# Reading mutations in a minibinder against a NAC domain-containing protein

The target, a NAC domain-containing protein from Byttnerioideae, possibly a single domain: MEDNNAVAPLLVGLRFQPSDAMLLGYLFSKITGKSRLHLDQQVIKDFDLYGEKEPWEIWELYGGDNLRSGEDLYFFTQSKKKTQNSSKMNRLIGTGTWMITGPAEAITYSQLSAQPLGFKKRFRYKGEVAQQVSQWIMFEYSLDTNLVSKNDCNYVLCQLKKKDLKEEKG

The starting design, an 81-residue minibinder: EEEEEEEEEFLEFFQEDLHEEWYDQYKEFLGVDDDDPDLKPFLKDLIKKFLKEKAKDVKNPKDFFELRDELEEKVLKYLSQ

Predicted starting complex, target first:
């Protein structure tokens, strides 16, 4: 006999398009270990966005082609430190790299707040594989360092977006 | 005095700013149609009442995250009925 739980049908049919502030909230809950009913529990997976798999392999593995238009994949991961060298974070992925495409954007909870929740960085995949019909975009979300312990600063949330390389002459 | 009026005006603007953002976020997330006669007014009212009670308690980012978690639980509880 089926439950009369309206949440279950809505959750199955819902879009998962959280705002930047919501994503930082989910990351904060992940890091602090809060056990709560959250909309993200079935959608945000643990996976290494700086590991051996290429973006299109990750996309396929997690069912990205089954998403509705405007939806993306979301992952908790850990950024890779570069304490052994003078350059920034190690952003290798598969055989390529995540190339930053702009300055970090500070995310606040209100137009009136000076204190950020965290930061959003935008990356584009750059690799040697020429057979790409799509561009791979990744947004990396990190909490403001004042909100987490030093041991937790490397936890991030990554949003993986597939963008078609269609000619946009309009 | 004028200082008290400015603080109340600021709090009202802060409540409105959060209400608009959170309504838009949950409307899109829950798939609420613009002309849904029940869910739309319920969601607007729930968020408005919640923020009227709680927004003054938000002093820093950690308070904001706790507030967001509390609202999300209320939304999920309603939807699970």
């Amino acid at each position: 006999m089926e439950d009369n739980n309206a949440v279950a049908p809505l959750l199955v049919g819902l879009r998962f398009q959280p705002s930047d502030a919501m994503l930082l909230g989910y990351l904060f809950s992940k890091i602090t270990g809060k056990s709560r009913l959250h909309l993200d529990q079935q959608v945000i997976k643990d996976f290494d966005l700086y590991g051996e798999k290429e973006p299109w392999e990750i996309w396929e593995l997690y069912g990205g082609d089954n998403l509705r238009s405007g939806e993306d994949l979301y992952f908790f991961t850990q950024s890779k430190k570069k304490t052994q060298n003078s350059s920034k974070m190690n952003r290798l992925i598969g055989t390529g790299t995540w190339m930053i495409t702009g300055p970090a954007e500070a995310i606040t909870y209100s137009q009136l707040s000076a204190q950020p929740l965290g930061f959003k960085k935008r990356f584009r995949y750059k690799g040697e594989v020429a057979q790409q019909v799509s561009q791979w975009i990744m947004f990396e979300y990190s909490l403001d360092t004042n909100l987490v312990s030093k041991n937790d600063c490397n936890y991030v949330l990554c949003q993986l977006k597939k963008k078609d390389l269609k000619e946009e002459k309009g | 005095e004028e200082e008290e009026e400015e603080e109340e005006e600021f709090l009202e603007f802060f409540q409105e700013d959060l209400h608009e953002e959170w309504y838009d976020q949950y409307k899109e997330f829950l798939g609420v149609d613009d002309d849904d006669p029940d869910l739309k007014p319920f969601l607007k009212d729930l968020i408005k009442k919640f923020l009227k009670e709680k927004a003054k308690d938000v002093k820093n980012p950690k308070d904001f995250f706790e507030l967001r978690d509390e609202l999300e639980e209320k939304v999920l509880k309603y939807l699970s009925q």

The site on the target combines a helical stretch from Ala21 to Ser29, hydrophobic residues around Tyr109, Leu117 and Leu143, and loops carrying Leu14 to Ser19 and Lys34 to Asp40. The binder meets it mainly with helices 1 and 3.

Nothing here is measured in a lab: the structures are predicted, and a computed score decides each outcome. Every trial mutates the template, meaning the best design so far, and is compared with it.

## 1. Asp69Ala

What does Asp69Ala do in helix 3 of the binder?

Predicted binding is reduced. Asp69 rests against the target's His38, and with alanine the binder cannot be placed reliably. A polar side chain may suit this polar edge of the site better than a methyl group. The template stays the starting design.

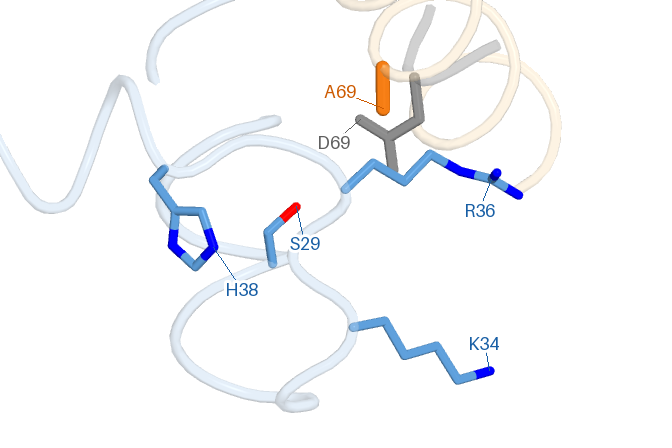
Asp69Ala near the target's Ser29, Lys34, Arg36 and His38, with the old side chain gray, the new one orange and target residues blue. Only one of the repeated predictions is pictured each time, with dashes for its possible hydrogen bonds; the discussion ignores those that don't recur across predictions.

## 2. Tyr26Phe

How does the binder respond to Tyr26Phe in helix 1?

The predicted effect is negative, and the mutation is dropped. The binder's Tyr26 lies against the target's Leu39, while the phenylalanine variant has no dependable bound position. Only a hydroxyl separates the two residues, so that group seems to matter, although the packing contact does not show why.

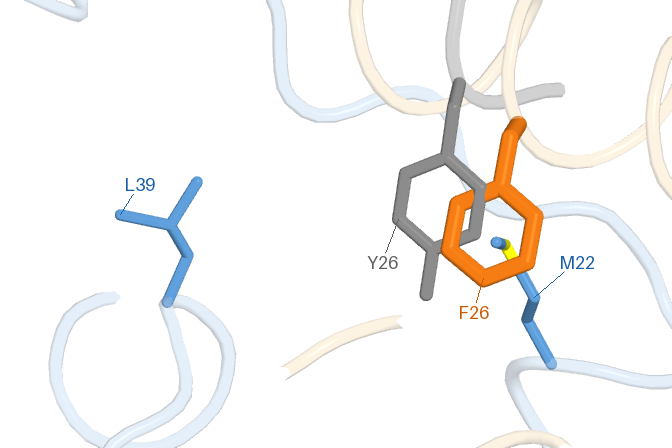
Tyr26Phe beside the target's Met22 and Leu39.

## 3. Tyr26His

What happens with a polar ring at the same position, Tyr26His?

It also comes out behind in the prediction. The binder's placement is uncertain, so nothing shows histidine replacing tyrosine against the target's Leu39. Together with the phenylalanine result, this suggests that the position favors both tyrosine's reach and its hydroxyl. Tyr26 stays in the binder.

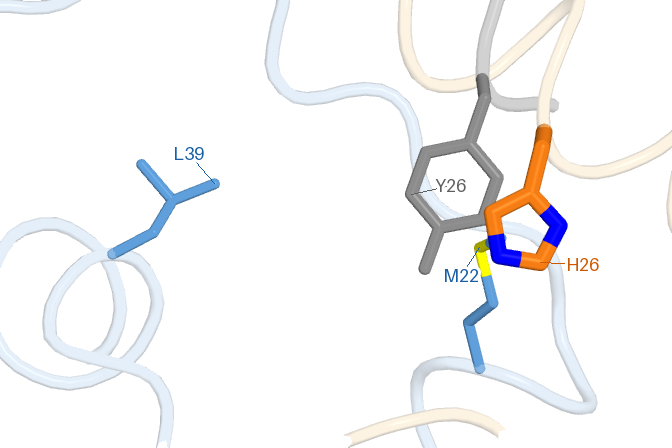
Tyr26His with the target's Met22 and Leu39.

## 4. Leu30Val + Glu72Val

How does Leu30Val + Glu72Val compare with the template?

It is far inferior by the score, yields no trustworthy complex and is discarded. The binder's Leu30 only grazes the target's Leu14. Its Glu72, however, hydrogen-bonds to the target's Tyr26 and Leu39 backbone and packs against His38 and Leu39, despite the like charge of the target's Asp40 nearby. Valine's side chain cannot make those bonds, a plausible cost, though neither mutation is tested alone.

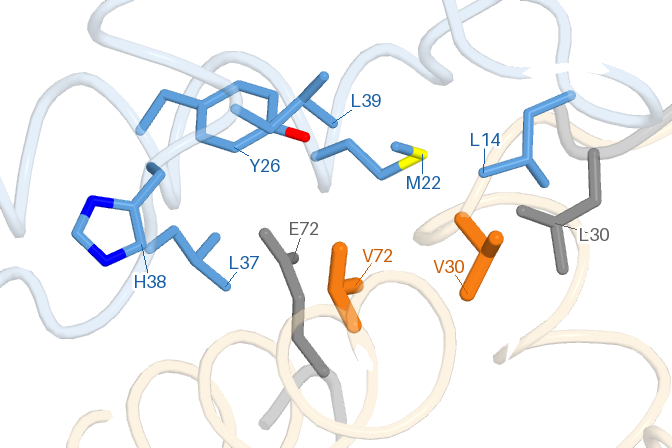
Leu30Val + Glu72Val among the target's Leu14, Tyr26, Leu37, His38 and Leu39.

## 5. Phe10Arg

What follows when Phe10Arg puts a charge into helix 1?

Predicted binding is improved, and this becomes the template. Arginine packs against the target's Leu112 as phenylalanine did, presumably using its hydrocarbon stem while its charged tip stays in water.

Elsewhere, the binder's Gln25 gains a hydrogen bond to the target's Ser19 backbone. The binder's Glu72 reaches the target's Leu37 but loses its bond to the Leu39 backbone, and the binder's Asp69 leaves the target's His38. These mixed shifts do not clearly explain the gain.

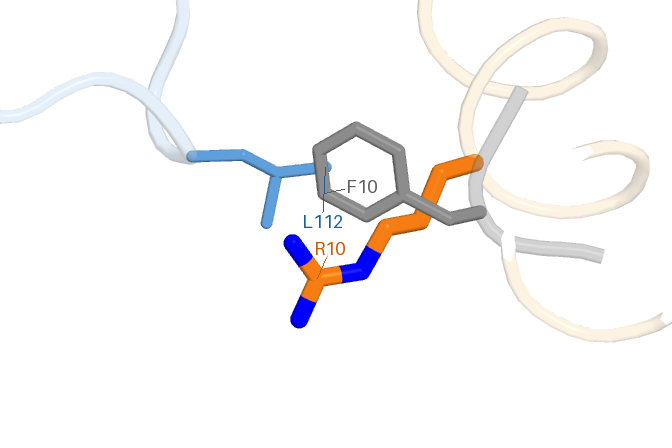
Phe10Arg next to the target's Leu112.

## 6. Pro61Gly + Arg68Tyr

Where does Pro61Gly + Arg68Tyr, both in helix 3, leave the design?

It falls far behind in the prediction, so the template is unchanged. The binder's Pro61 nestles among the target's Tyr109, Gln115, Leu117 and Leu147, and its Arg68 lies along the target's Met22 and Tyr26. No clear docking emerges for the variant. Glycine removes a rigid packing ring, and tyrosine replaces a flexible, charged chain with a bulky ring; either could be responsible.

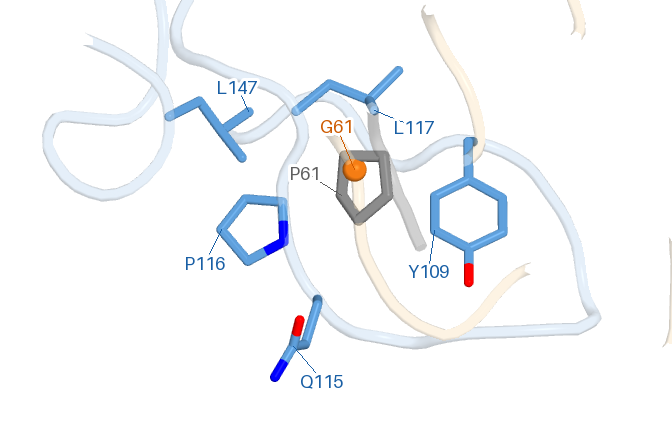
Pro61Gly facing the target's Tyr109, Gln115, Leu117 and Leu147.

## 7. Glu21Ala + Phe65Trp

What is the effect of Glu21Ala + Phe65Trp?

The pair is expected to reduce affinity sharply and is not kept. In the template, the binder's Glu21 hydrogen-bonds to the target's Ser19, and its Phe65 fills a pocket formed by the target's Leu24, Gly25, Phe28, Leu117 and Leu143. The variant's position is unresolved. Tryptophan may be too large for the pocket, but removing the glutamate could also contribute.

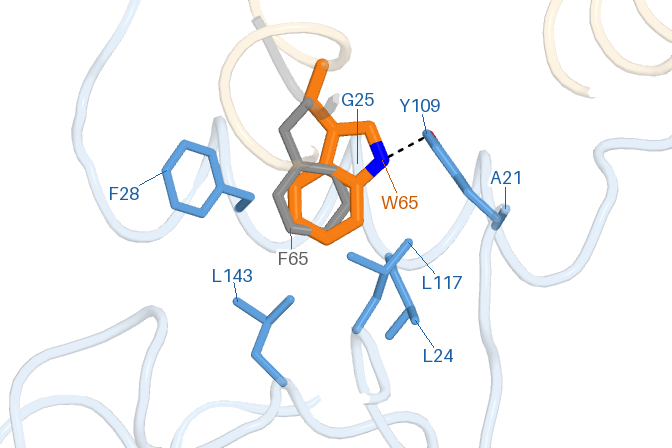
Phe65Trp among the target's Leu24, Gly25, Phe28, Leu117 and Leu143.

## 8. Glu21Ser + Phe64Trp

How does Glu21Ser + Phe64Trp fare?

Predicted binding is reduced, and the template stands. Trp64 keeps phenylalanine's contacts with the target's Ala21, Tyr109 and Leu117, so its extra bulk finds no new partner. The shorter Ser21 loses glutamate's bond to the target's Ser19. The binder's Gln25 also leaves the target's Pro18 and trades its bond to the Ser19 backbone for one to the side chain. The loss cannot be assigned to either mutation.

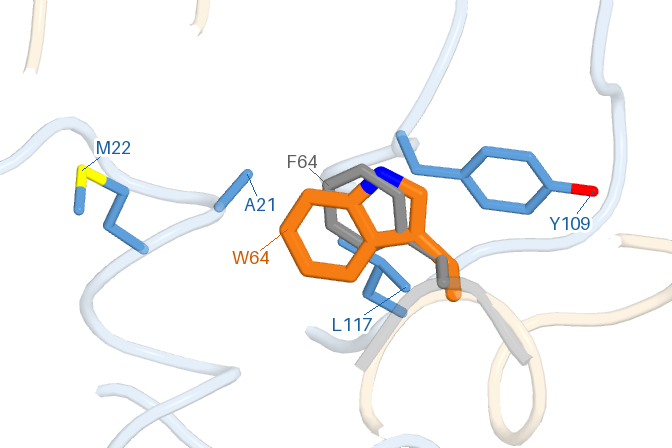
Phe64Trp against the target's Ala21, Met22, Tyr109 and Leu117.

## 9. Phe13Tyr + Phe65Gln

What comes of making two side chains more polar with Phe13Tyr + Phe65Gln?

The predicted effect is strongly negative, with no convincing bound arrangement, and both are dropped. The binder's Phe13 only brushes the target's Leu112, whereas its Phe65 occupies the hydrophobic pocket. Burying a glutamine amide there would probably be costly, although the pair does not isolate that change.

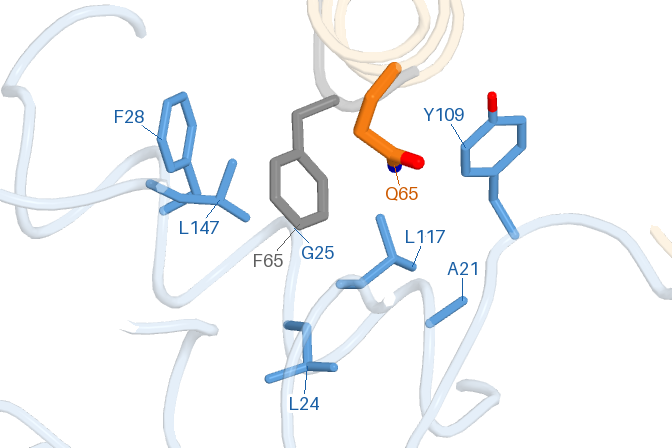
Phe65Gln, with the variant overlaid on the template's pose, near the target's Leu24, Phe28 and Leu117.

## 10. Glu28Asp + Glu66Trp

Does Glu28Asp + Glu66Trp help or hinder?

It is far inferior by the score and is set aside. Trp66 reaches the target's Phe28, where Glu66 has no lasting contact in this template, and the binder's Phe65 adds the target's Leu147. But Asp28 lacks Glu28's backbone hydrogen bond to the target's Arg15 and only skims Gln17.

The binder's Glu21 and Gln25 also lose their bonds to the target's Ser19, and Gln25 leaves Pro18. The added packing apparently cannot offset a looser helix 1, whichever mutation causes it.

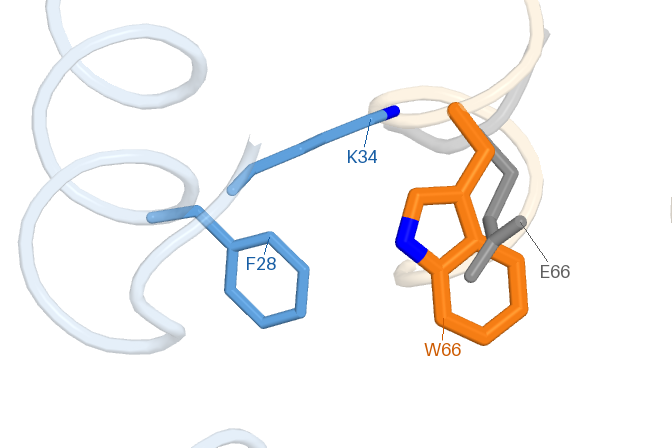
Glu66Trp beside the target's Phe28 and Lys34.

## 11. Arg68Lys + Glu72Asn

What about Arg68Lys + Glu72Asn, which keeps both positions polar?

Predicted binding is greatly reduced, and the variant, which has no reliable placement, is discarded. The binder's Arg68 packs on the target's Met22 and Tyr26. Its Glu72 hydrogen-bonds to that same tyrosine and touches the target's Leu37 and Leu39. Lysine lacks arginine's flat tip, and asparagine is shorter than glutamate and uncharged, so polarity alone seems insufficient in at least one position.

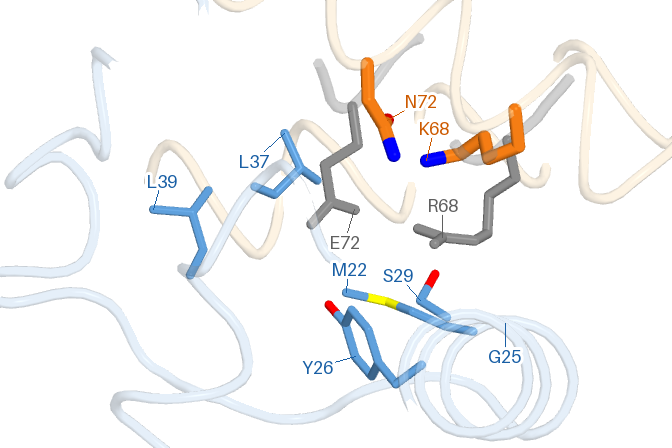
Arg68Lys + Glu72Asn around the target's Met22, Tyr26, Leu37 and Leu39.

## 12. Leu79Ala

How much does Leu79Ala matter, near the end of helix 3?

Predicted binding is essentially unchanged. The binder's Leu79 makes only glancing contact with the target's Pro9, and alanine makes none that persists. This peripheral side chain probably contributes little. With no gain, the template keeps leucine.

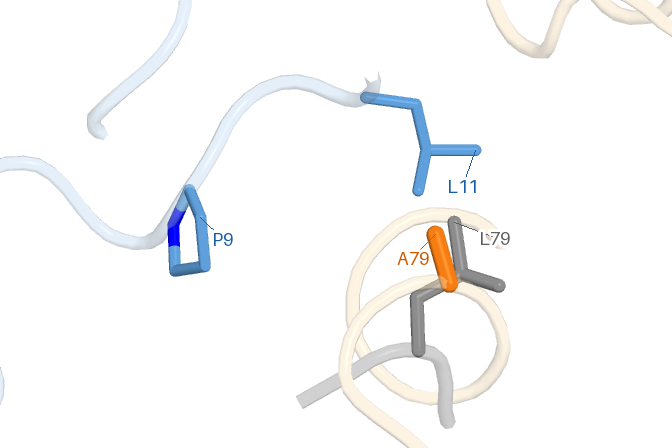
Leu79Ala near the target's Pro9 and Leu11.

## 13. Phe64Met + Arg68Ala

How does the prediction treat Phe64Met + Arg68Ala?

The pair comes out far behind, without a well-defined complex, and is not carried forward. The binder's Phe64 covers the target's Ala21, Tyr109 and Leu117, and its Arg68 covers the target's Met22 and Tyr26. Losing the flat ring and the long side chain together probably strips packing from adjacent helix turns, but their separate shares are unknown.

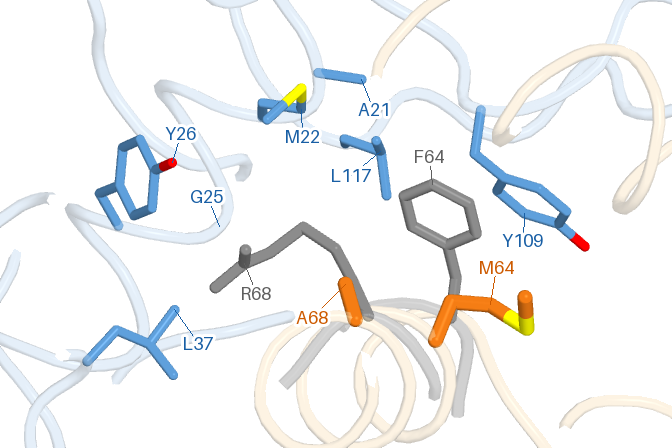
Phe64Met + Arg68Ala with the target's Ala21, Met22, Tyr26, Tyr109 and Leu117.

## 14. Leu30Phe + Phe65His

What results from Leu30Phe + Phe65His?

The predicted effect is large and negative, so the template remains. The binder's Leu30 has no regular target partner, its Phe65 fills the pocket, and the variant cannot be docked with confidence. Histidine is smaller and more polar than phenylalanine, a likely mismatch for a leucine-lined hollow. The added bulk at binder position 30 could matter too.

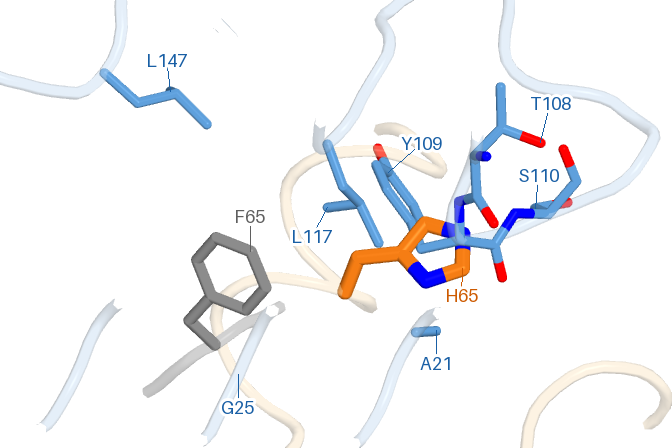
Phe65His, with the variant overlaid on the template's pose, near the target's Ala21, Gly25, Tyr109 and Leu117.

## 15. Gln25Asp

Which way does Gln25Asp in helix 1 move the design?

It is expected to reduce affinity and is dropped. The binder's Gln25 packs on the target's Pro18, Ser19 and Met22 and bonds to the Ser19 backbone. Aspartate keeps Met22 and bonds to the serine's side chain, but loses the other packing.

The binder gains bonds from Asp17 to the target's Ser110 and Gln111, and a salt bridge from Asp69 to the target's Arg36. However, its Glu21, Phe29 and Arg68 lose the target's Ser19, Leu14 and Tyr26, respectively. The longer, neutral glutamine seems to fit this loop better.

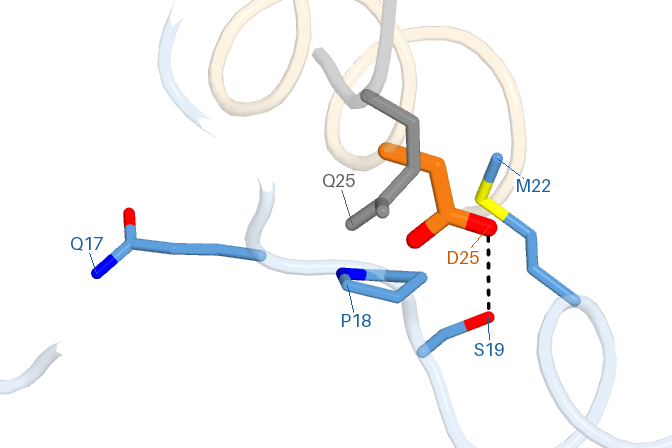
Gln25Asp facing the target's Gln17, Pro18, Ser19 and Met22.

## 16. Phe29Met

What happens when Phe29Met replaces a ring with a flexible chain?

The predicted effect is positive, and the template takes on Met29. Phenylalanine touches the target's Leu14, Phe16 and Leu39. Methionine instead lies along Arg15, Phe16, Gln17, Pro18 and Met22, and its backbone hydrogen-bonds to that of Arg15. Its flexibility probably lets it follow the loop more closely.

In the binder, Asp69 also gains the target's Arg36, and Glu72 regains its bond to the target's Leu39 backbone while leaving Leu37. The binder's Glu21 and Gln25 lose the target's Ser19 and Pro18, respectively, so those contacts appear dispensable here.

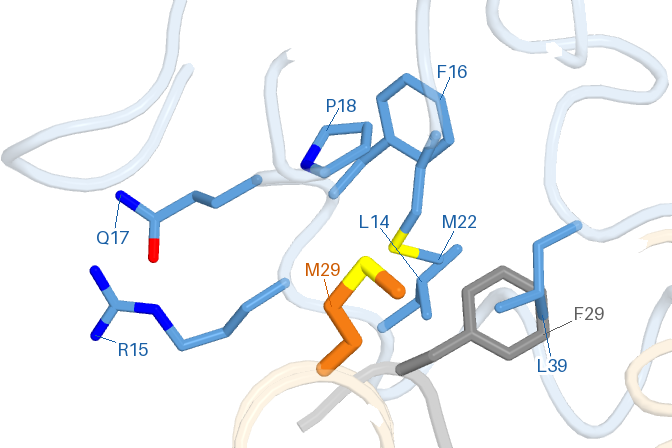
Phe29Met along the target's Leu14, Arg15, Phe16, Gln17, Pro18 and Met22.

## 17. Phe65Leu

How does Phe65Leu perform on its own?

It is inferior by the score, so phenylalanine stays. Leucine retains the target's Phe28 and Leu117 but no longer reaches Leu24, Gly25 or Leu143. The binder's Gln25 and Met29 also lose their bonds to the backbone of the target's Ser19 and Arg15. Leucine appears to underfill the pocket, suggesting that shape matters along with hydrophobicity.

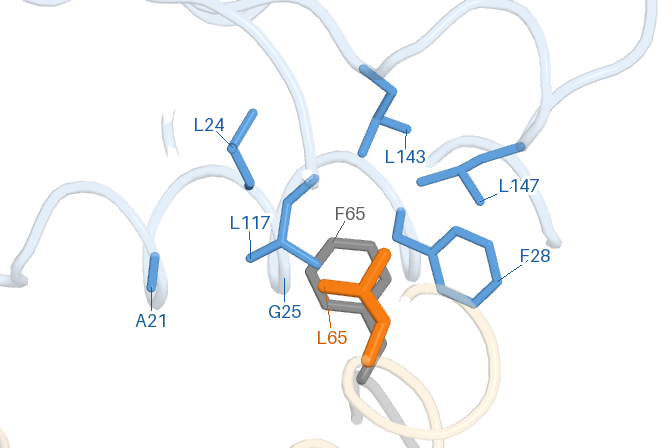
Phe65Leu among the target's Leu24, Gly25, Phe28, Leu117 and Leu143.

## 18. Asp17Glu + Glu28Lys

What does Asp17Glu + Glu28Lys do in helix 1?

The pair is expected to enhance affinity and becomes the template. The binder's Asp17 has no consistent target contact, whereas the longer Glu17 packs against and hydrogen-bonds to the target's Ser110, and bonds to the Gln111 backbone. Lys28, like the glutamate before it, only grazes the target's Arg15. The binder's Asp69 also regains the target's His38. The contacts point toward Glu17, but the charge reversal may contribute as well.

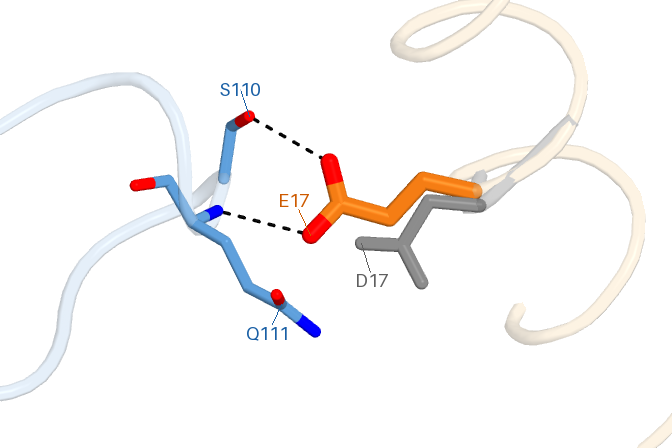
Asp17Glu reaching the target's Ser110 and Gln111.

## The best design

Carrying Phe10Arg + Asp17Glu + Glu28Lys + Phe29Met, the best design has a confidently modelled interface and comes out far ahead of the start in the prediction.

Its sequence is: EEEEEEEEERLEFFQEELHEEWYDQYKKMLGVDDDDPDLKPFLKDLIKKFLKEKAKDVKNPKDFFELRDELEEKVLKYLSQ

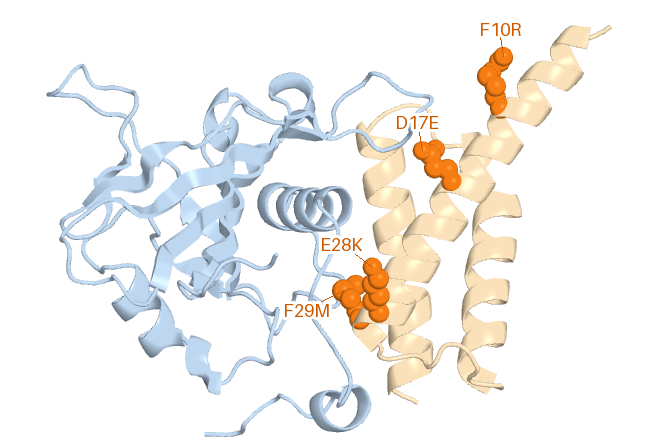
The whole final complex, with the target pale blue, the binder pale orange and the side chains that differ from the start as orange spheres.

## What this target wants from a binder

The predictions favor a hydrophobic core on helix 3. The binder's Phe65 fills the pocket between the target's Leu24, Gly25, Phe28, Leu117 and Leu143, flanked by the binder's Pro61 and Phe64. Leucine at position 65 does worse by itself, while larger or polar replacements do far worse in paired mutations.

Further along that helix, they favor keeping the binder's Arg68, Asp69 and Glu72 against the target's Met22, Tyr26, His38 and Leu39, though only Asp69 is tested alone. In the final model, the binder's Glu66 and Glu73 also form salt bridges with the target's basic Lys34 and Arg36 loop.

On helix 1, the predictions favor arginine at 10, glutamine at 25, tyrosine at 26 and flexible methionine at 29, the last following the target's Arg15 to Pro18 loop. Glutamate at binder position 17, introduced with Lys28, reaches the target's Ser110 and Gln111.

They argue against shortening the binder's Gln25 or Asp69, replacing its Tyr26 with phenylalanine or histidine, or reshaping its hydrophobic core. The binder's peripheral Leu79 can be trimmed with little predicted effect.